# Mutational analysis of a nanobody against a Spirulina subsalsa HTH protein

The starting design was a 125-residue nanobody (VHH) modelled against a largely helical surface of an HTH domain-containing protein from Spirulina subsalsa. All structures and effects on binding described here are a prediction model's presumably reasonable guesses, and none was measured.

Target sequence: MNKKTRKTLVDITPRLMEFRSLPQKTQEELFPLLGAVAQSALQLIDLLESMGETTYEELAAQLGQNPQTISQKLHALIEGGYPIQLDERTAIAKTGRLRRTAKLL

Starting nanobody: QVQLVESGGGSVQAGGSLRLSCVASGDVDSIKYMGWFRQAPGKEREGVAALKKRNRLTYYADSVKGRFTVSLDNAKNTVYLQMNSLKPEDTALYYCAAVDRDIRGPLDPDNYDYWGQGTQVTVSA

In silico complex, binder last:
Amino acid sequence: MNKKTRKTLVDITPRLMEFRSLPQKTQEELFPLLGAVAQSALQLIDLLESMGETTYEELAAQLGQNPQTISQKLHALIEGGYPIQLDERTAIAKTGRLRRTAKLL
Amino acid sequence: QVQLVESGGGSVQAGGSLRLSCVASGDVDSIKYMGWFRQAPGKEREGVAALKKRNRLTYYADSVKGRFTVSLDNAKNTVYLQMNSLKPEDTALYYCAAVDRDIRGPLDPDNYDYWGQGTQVTVSA
Repeated sequence: MNKKTRKTLVDITPRLMEFRSLPQKTQEELFPLLGAVAQSALQLIDLLESMGETTYEELAAQLGQNPQTISQKLHALIEGGYPIQLDERTAIAKTGRLRRTAKLL
Repeated sequence: QVQLVESGGGSVQAGGSLRLSCVASGDVDSIKYMGWFRQAPGKEREGVAALKKRNRLTYYADSVKGRFTVSLDNAKNTVYLQMNSLKPEDTALYYCAAVDRDIRGPLDPDNYDYWGQGTQVTVSA
């Protein structure tokens, strides 16, 4: 994720919170009109809500993105004030896979 | 209350495509998720694909990722399942389902309260 896109996500995060408080019908109607950064962020937030605590790899697979991009978006949302908890402790499973997780607070 | 009517089932050879439709009526503005489920003879009903209405976020079972696409025409209150590269193991009765509350596990049939009657999909070798 480039630096400009990351800054945009940080800057708009309070507006994402406001958008999510709108009536559902309003969200449905306005969502297609949002910019790509906002649409992608709202989908990531809803995915966290629906899956609970989950790995960066699972989030990436669901969104068709790589885990590094997911990490960058999560950190930007947190910097912008979104209540998300990360667990970035590295644990090498028997398969050697990195296990980083995220959840909404 | 919400009513759901599926259509578009049929028979096709392996490698073929079908598109299922599900029209919702009644209190459609209350719906938060819509999903497609399937049941083969002698098996439990399983989640195939689901969609969160407010932001079009989609969910897919691993067995159908890259082959199936769920989409919504909100003006028609219709959800679609585009099924490509069909395999004999996709043979099942396909159900549309909906729920009017936030849920975890959008592919878990136990989370869904409203169900259609089903449409048969048969894929021959």

Numbering is sequential along each chain, and residues belong to the nanobody unless assigned to the target.

CDR2 lay at the centre of the interface. K52 and R54 formed salt bridges with target D46 and E49, and K53 with target E28. N55 hydrogen-bonded to target Q43 and D46, while L57 and Y59 together covered target Q43, D46, L47 and S50. On one flank, CDR1 reached target Q24 and K25. On the other, CDR3 residues 104 to 106 met target S50.

## Trial 1: N to G at position 55, R to H at 104, G to F at 105

These mutations were predicted to diminish binding relative to the starting design. In the parent sequence, N55 had hydrogen-bonded to target D46, R104 to the backbone of target E49, and the G105 backbone to that of target S50. The variant could not be placed reliably, leaving the cause unresolved.

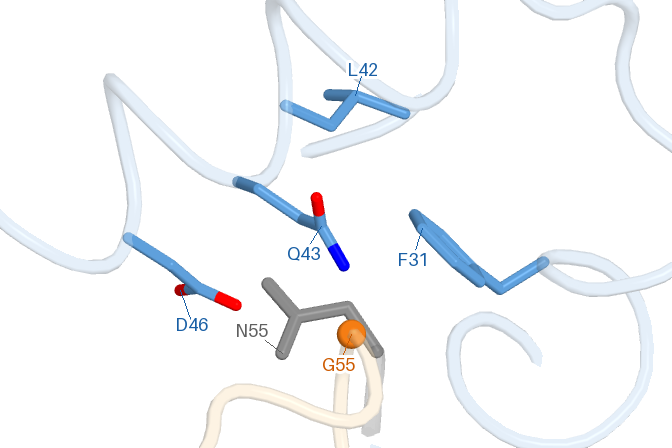
N to G at position 55 near target F31, L42, Q43 and D46, with the old side chain gray, the new orange and the target blue. Dashes in these pictures mark polar contacts in a single prediction; only those that persist from model to model count as bonds in the text.

## Trial 2: I to F at position 31

The mutation was predicted to be tolerated, without benefit, and was not kept. Both residues hydrogen-bonded to target Q24 through the CDR1 backbone, which probably made the side chain's identity unimportant.

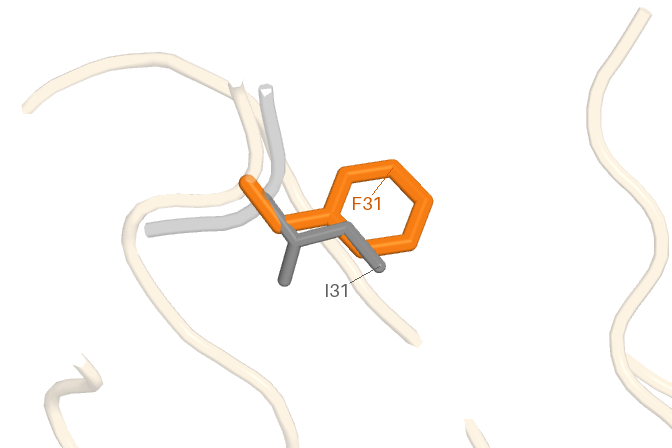
I to F at position 31, with no target residue close enough to draw.

## Trial 3: R to G at position 56

This variant matched the parent sequence in silico and was set aside. The CDR2 arginine had only grazed target E28 and Q43. Neighbouring contacts, including the salt bridge from K52 to target D46, disappeared at no evident cost.

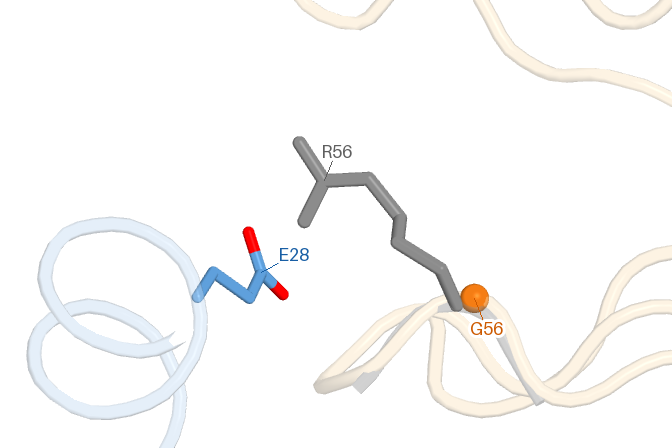
R to G at position 56 near target E28.

## Trial 4: I to S at position 31, K to Y at 52, N to T at 55

The combination underperformed in silico. Y52 still rested against target D46 but, being uncharged, lost the salt bridges to target D46 and E49. T55 preserved the asparagine's hydrogen bonds, whereas S31 lost the backbone bond to target Q24. K53 and framework N74 also lost polar contacts with target E28, so the cost may have been distributed.

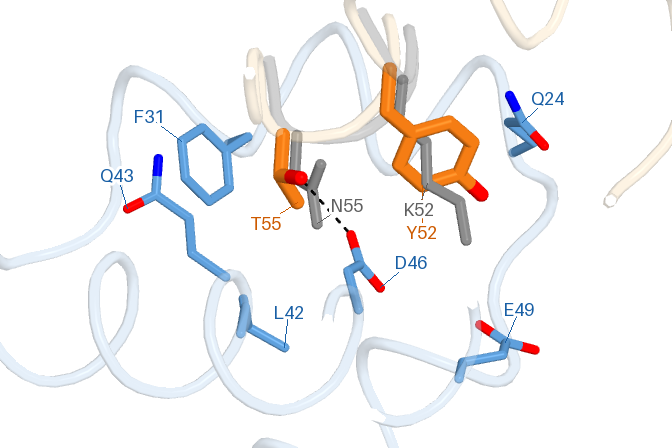
N to T at position 55 and K to Y at 52 near target Q24, F31, Q43, D46 and E49.

## Trial 5: V to T at position 28, K to Y at 52, N to T at 55

Together, the mutations were predicted to be damaging. Position 28 made no lasting contact before or after, and T55 kept the hydrogen bonds to target Q43 and D46. Y52 again lacked the salt bridges. The CDR2 pair shared with trial 4 was the likely cause, although its members were not separated.

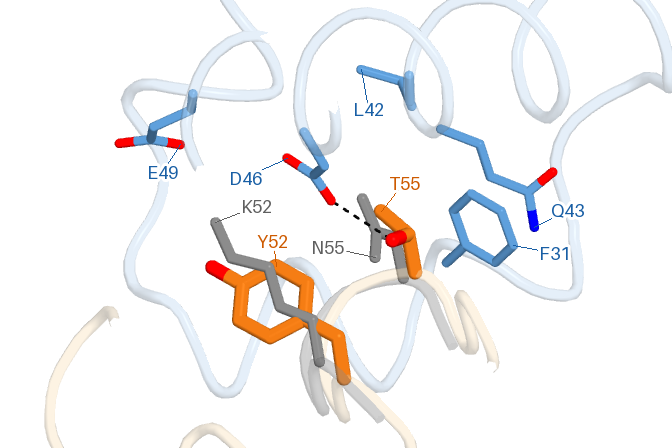
N to T at position 55 and K to Y at 52 near target F31, L42, Q43, D46 and E49.

## Trial 6: R to K at position 104

Predicted binding was essentially unchanged, and arginine was retained. Lysine, also long and positively charged, reproduced both the hydrogen bond to the backbone of target E49 and the packing against target S50.

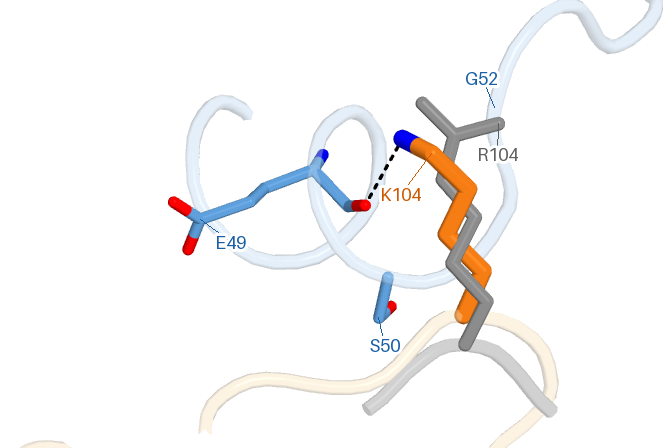
R to K at position 104 near target E49, S50 and G52.

## Trial 7: D to K at position 102

This CDR3 charge reversal was predicted to boost binding, and the variant became the parent sequence. D102 had placed a negative charge near target E49. Lysine only brushed that glutamate, suggesting that relief of repulsion was the main benefit. Elsewhere, K32 gained a hydrogen bond to target Q24 and R56 met target F31, while K52 lost its salt bridge to target E49.

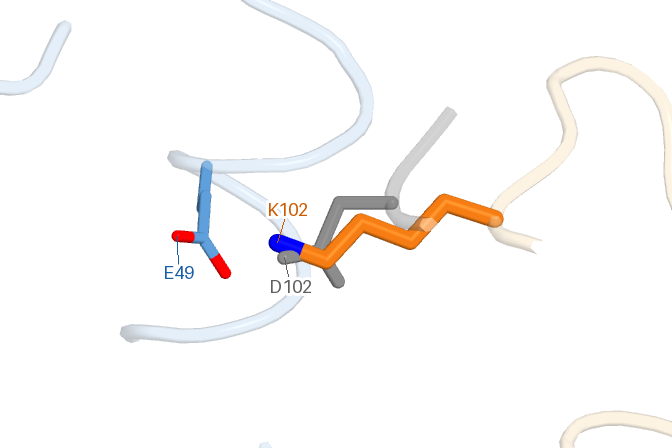
D to K at position 102 near target E49.

## Trial 8: R to T at position 56, Y to W at 59, K to R at 102

The variant underperformed the new parent sequence by a wide margin in silico. T56 gave up the arginine's packing against target F31 and its hydrogen bond to the backbone of target E28. However, W59 exchanged target Q62 for target L47 and S50, and R102 formed a salt bridge with target E49. These mixed changes did not explain so large a decline.

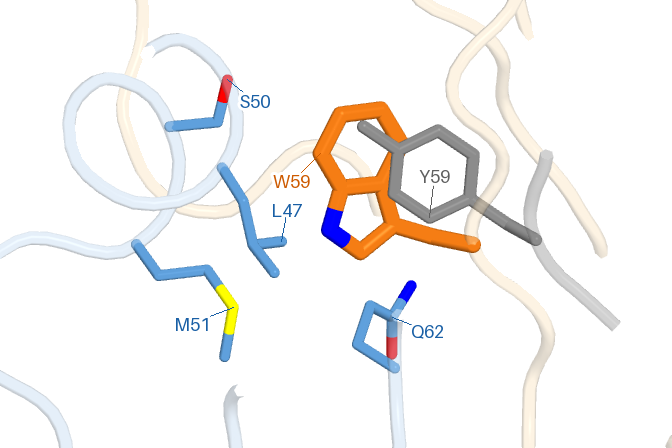
Y to W at position 59 near target L47, S50, M51 and Q62.

## Trial 9: N to S at position 55, P to L at 106, P to A at 109

This set was predicted to be advantageous, and all three mutations were carried forward. The smaller S55 kept the hydrogen bonds to target Q43 and D46. L106 lay against target S50, where the parent's proline had no stable contact, and position 109 stayed out of the interface. K52 also regained its salt bridge to target E49. No mutation could be credited individually.

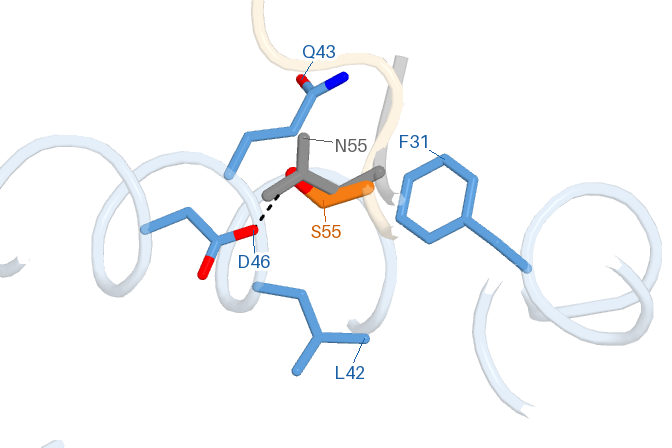
N to S at position 55 near target F31, L42, Q43 and D46.

## Trial 10: K to R at position 32, Y to M at 33, S to F at 55

Binding was predicted to diminish. In CDR1, R32 kept the lysine's contacts with target Q24, and M33 lost a marginal one with target S50. F55 reached additional hydrophobic residues, target F19 and L42, but lacked serine's hydrogen bond to target D46. The extra packing may not have repaid that loss and the loss of the K53 salt bridge to target E28.

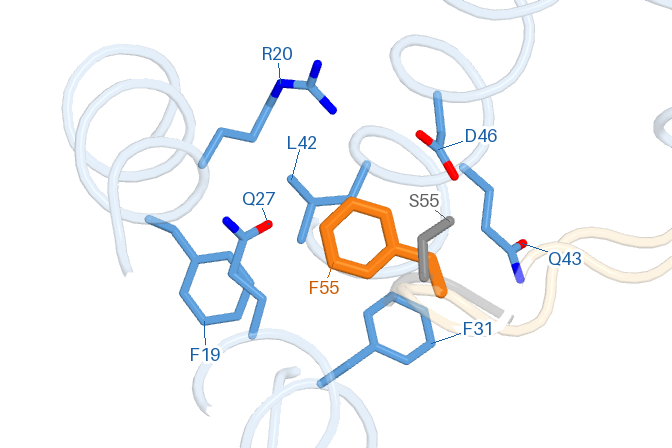
S to F at position 55 near target F19, Q27, F31, L42 and D46.

## Trial 11: D to E at position 29, S to R at 55, L to V at 106

These mutations were predicted to be severely damaging. The replaced residues had contacted target K25, D46 and S50, respectively, and the variant had no dependable binding geometry. A long arginine may have crowded the serine's site, but that mutation was not tested alone.

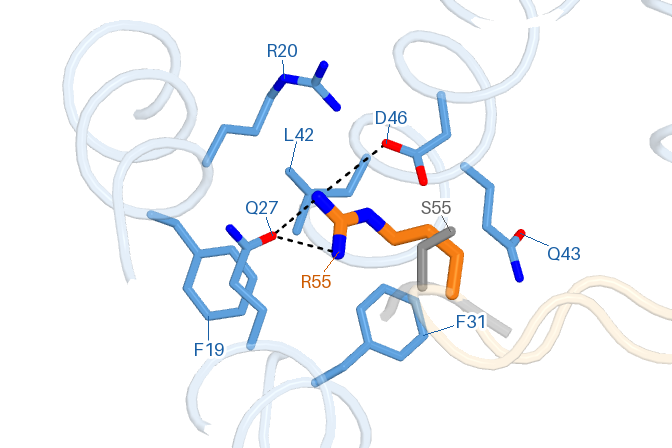
S to R at position 55 near target F19, R20, F31, L42 and D46.

## Trial 12: R to W at position 104

Tryptophan was predicted to diminish binding sharply. R104 had only skimmed target E49, S50 and G52, yet the variant could not be positioned with confidence. Since lysine had been tolerated earlier, this site may suit a flexible cation better than a bulky ring, although the sparse contacts did not account for the effect's size.

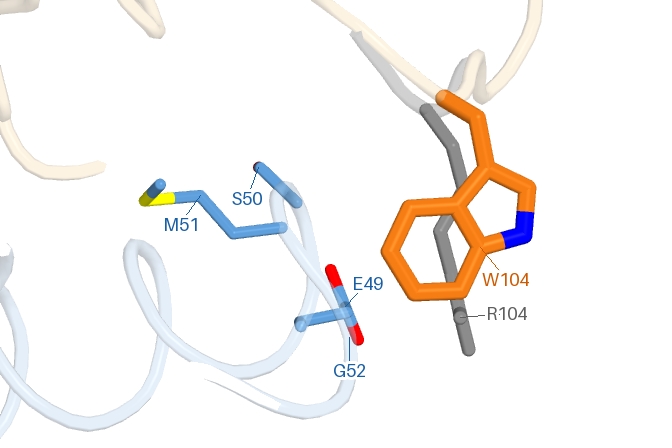
R to W at position 104, overlaid on the parent's pose, near target E49, S50, M51 and G52.

## Trial 13: K to T at position 52

The threonine variant outperformed the parent sequence in silico and replaced it. Lysine's salt bridges to target D46 and E49 gave way to a hydrogen bond with target D46, while packing there persisted. R54 gained contacts with target R20 and Q27, and S55 with target Q43. A short polar side chain may have let CDR2 settle more closely. Lost charge alone therefore seemed an unlikely explanation for the tyrosine variants, where bulk may have mattered.

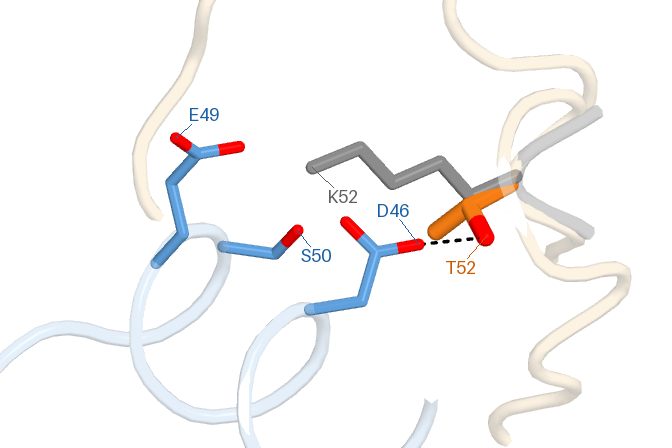
K to T at position 52 near target D46, E49 and S50.

## Trial 14: G to D at position 105

Aspartate was predicted to be damaging. The glycine backbone had hydrogen-bonded to the backbone of target S50, whereas D105 made no persistent contact. Glycine permits conformations unfavorable to other residues, and CDR3 may have needed one to form this bond.

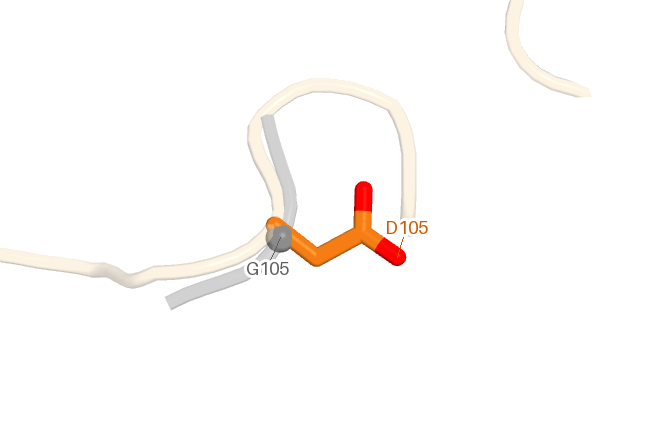
G to D at position 105, with the parent overlaid on the new pose and no target residue within drawing range.

## Trial 15: D to A at position 113

The mutation was neutral in silico and was not adopted. Neither residue at this CDR3 position engaged the target steadily, so the charge probably mattered little.

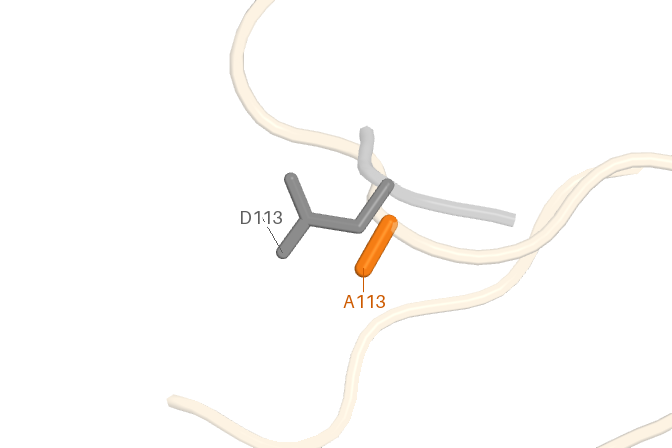
D to A at position 113, with no target residue near enough to show.

## Trial 16: V to T at position 28

Threonine was predicted to be tolerated, but offered no gain, and valine stayed. Neither made a lasting target contact. This result supported the inference that the CDR2 mutations caused the decline in trial 5.

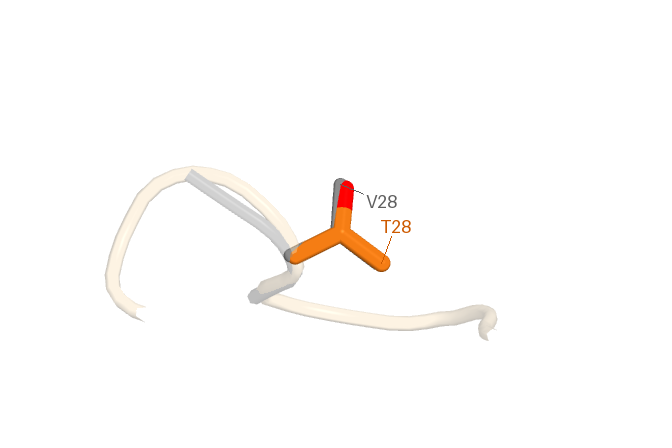
V to T at position 28, with no target residue close enough to draw.

## Trial 17: L to F at position 57

This variant greatly underperformed in silico. Leucine had rested against target Q43, D46 and L47, and phenylalanine traded target D46 for target L63. R54 also lost its hydrogen bond to target Q27, and R56 its packing against target F31, suggesting that the larger ring displaced CDR2.

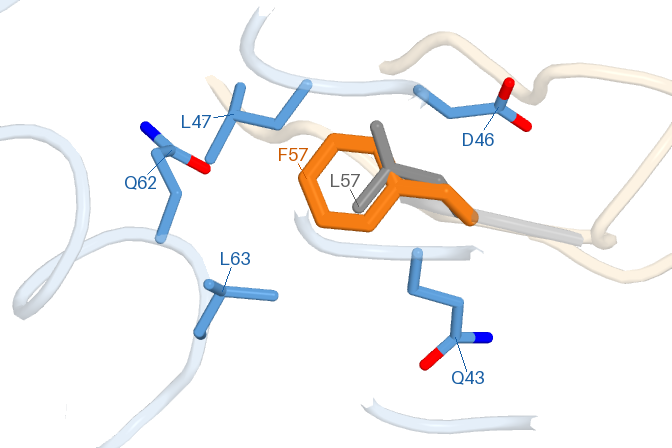
L to F at position 57 near target Q43, D46, L47, Q62 and L63.

## Trial 18: D to E at position 29

Predicted binding stayed about the same, and aspartate was kept. Glutamate maintained the packing and salt bridge with target K25, so this site apparently accommodated either acidic side chain.

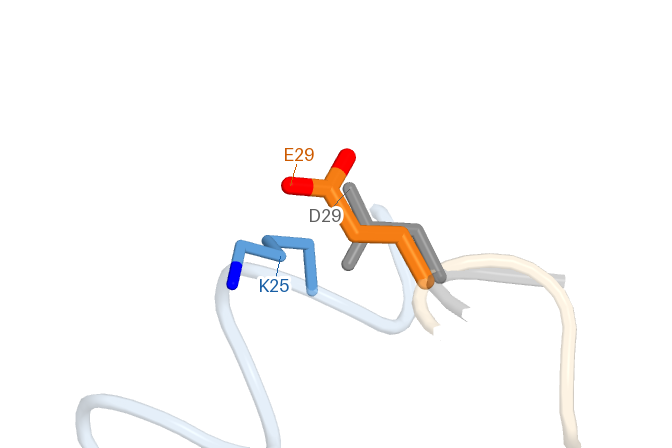
D to E at position 29 near target K25.

## Trial 19: G to Y at position 105

The mutation was predicted to diminish binding. Y105 lost the backbone hydrogen bond to target S50 and only grazed target E58. As with aspartate, R104 engaged target M51 and L57 lost contact with target D46. Such similar effects from dissimilar side chains pointed to a need for glycine itself.

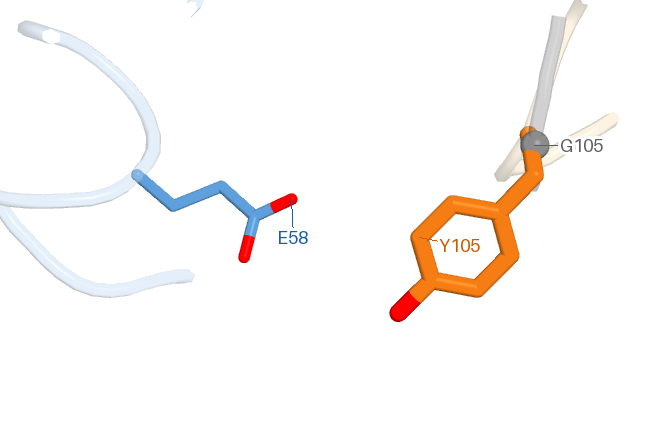
G to Y at position 105 near target E58, with the parent overlaid on the new pose.

## The final design and the target's preferences

The best design came from trial 13 and far outperformed the starting nanobody in silico, with a confidently predicted interface. It carried K to T at position 52, N to S at 55, D to K at 102, P to L at 106 and P to A at 109.

Final nanobody: QVQLVESGGGSVQAGGSLRLSCVASGDVDSIKYMGWFRQAPGKEREGVAALTKRSRLTYYADSVKGRFTVSLDNAKNTVYLQMNSLKPEDTALYYCAAVDRKIRGLLDADNYDYWGQGTQVTVSA

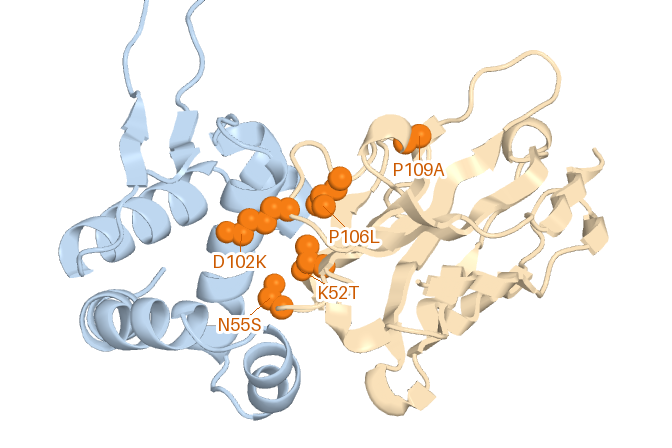
The final complex, with the target pale blue, the nanobody pale orange and side chains differing from the start as orange spheres.

The predictions favored a closely fitted CDR2 around target D46, with small hydrogen-bonding side chains at positions 52 and 55 and leucine at 57. Positive residues complemented the surrounding acidic surface: in the final model, K53 paired with target E28, and both R54 and K102 with target E49. In CDR3, the favored arrangement had a flexible cation at 104, glycine at 105 for its backbone bond to target S50, and leucine at 106, although L106, like S55, was introduced only in combination. Either acidic residue at 29 suited target K25.

The predictions disfavored a negative charge at 102, phenylalanine at 57, tryptophan at 104 and both replacements of G105. Tyrosine at 52 and large residues at 55 were also suspect, on evidence from combined mutations only. Overall, fit and charge complementarity appeared to matter more for predicted binding than simply adding salt bridges or hydrophobic bulk.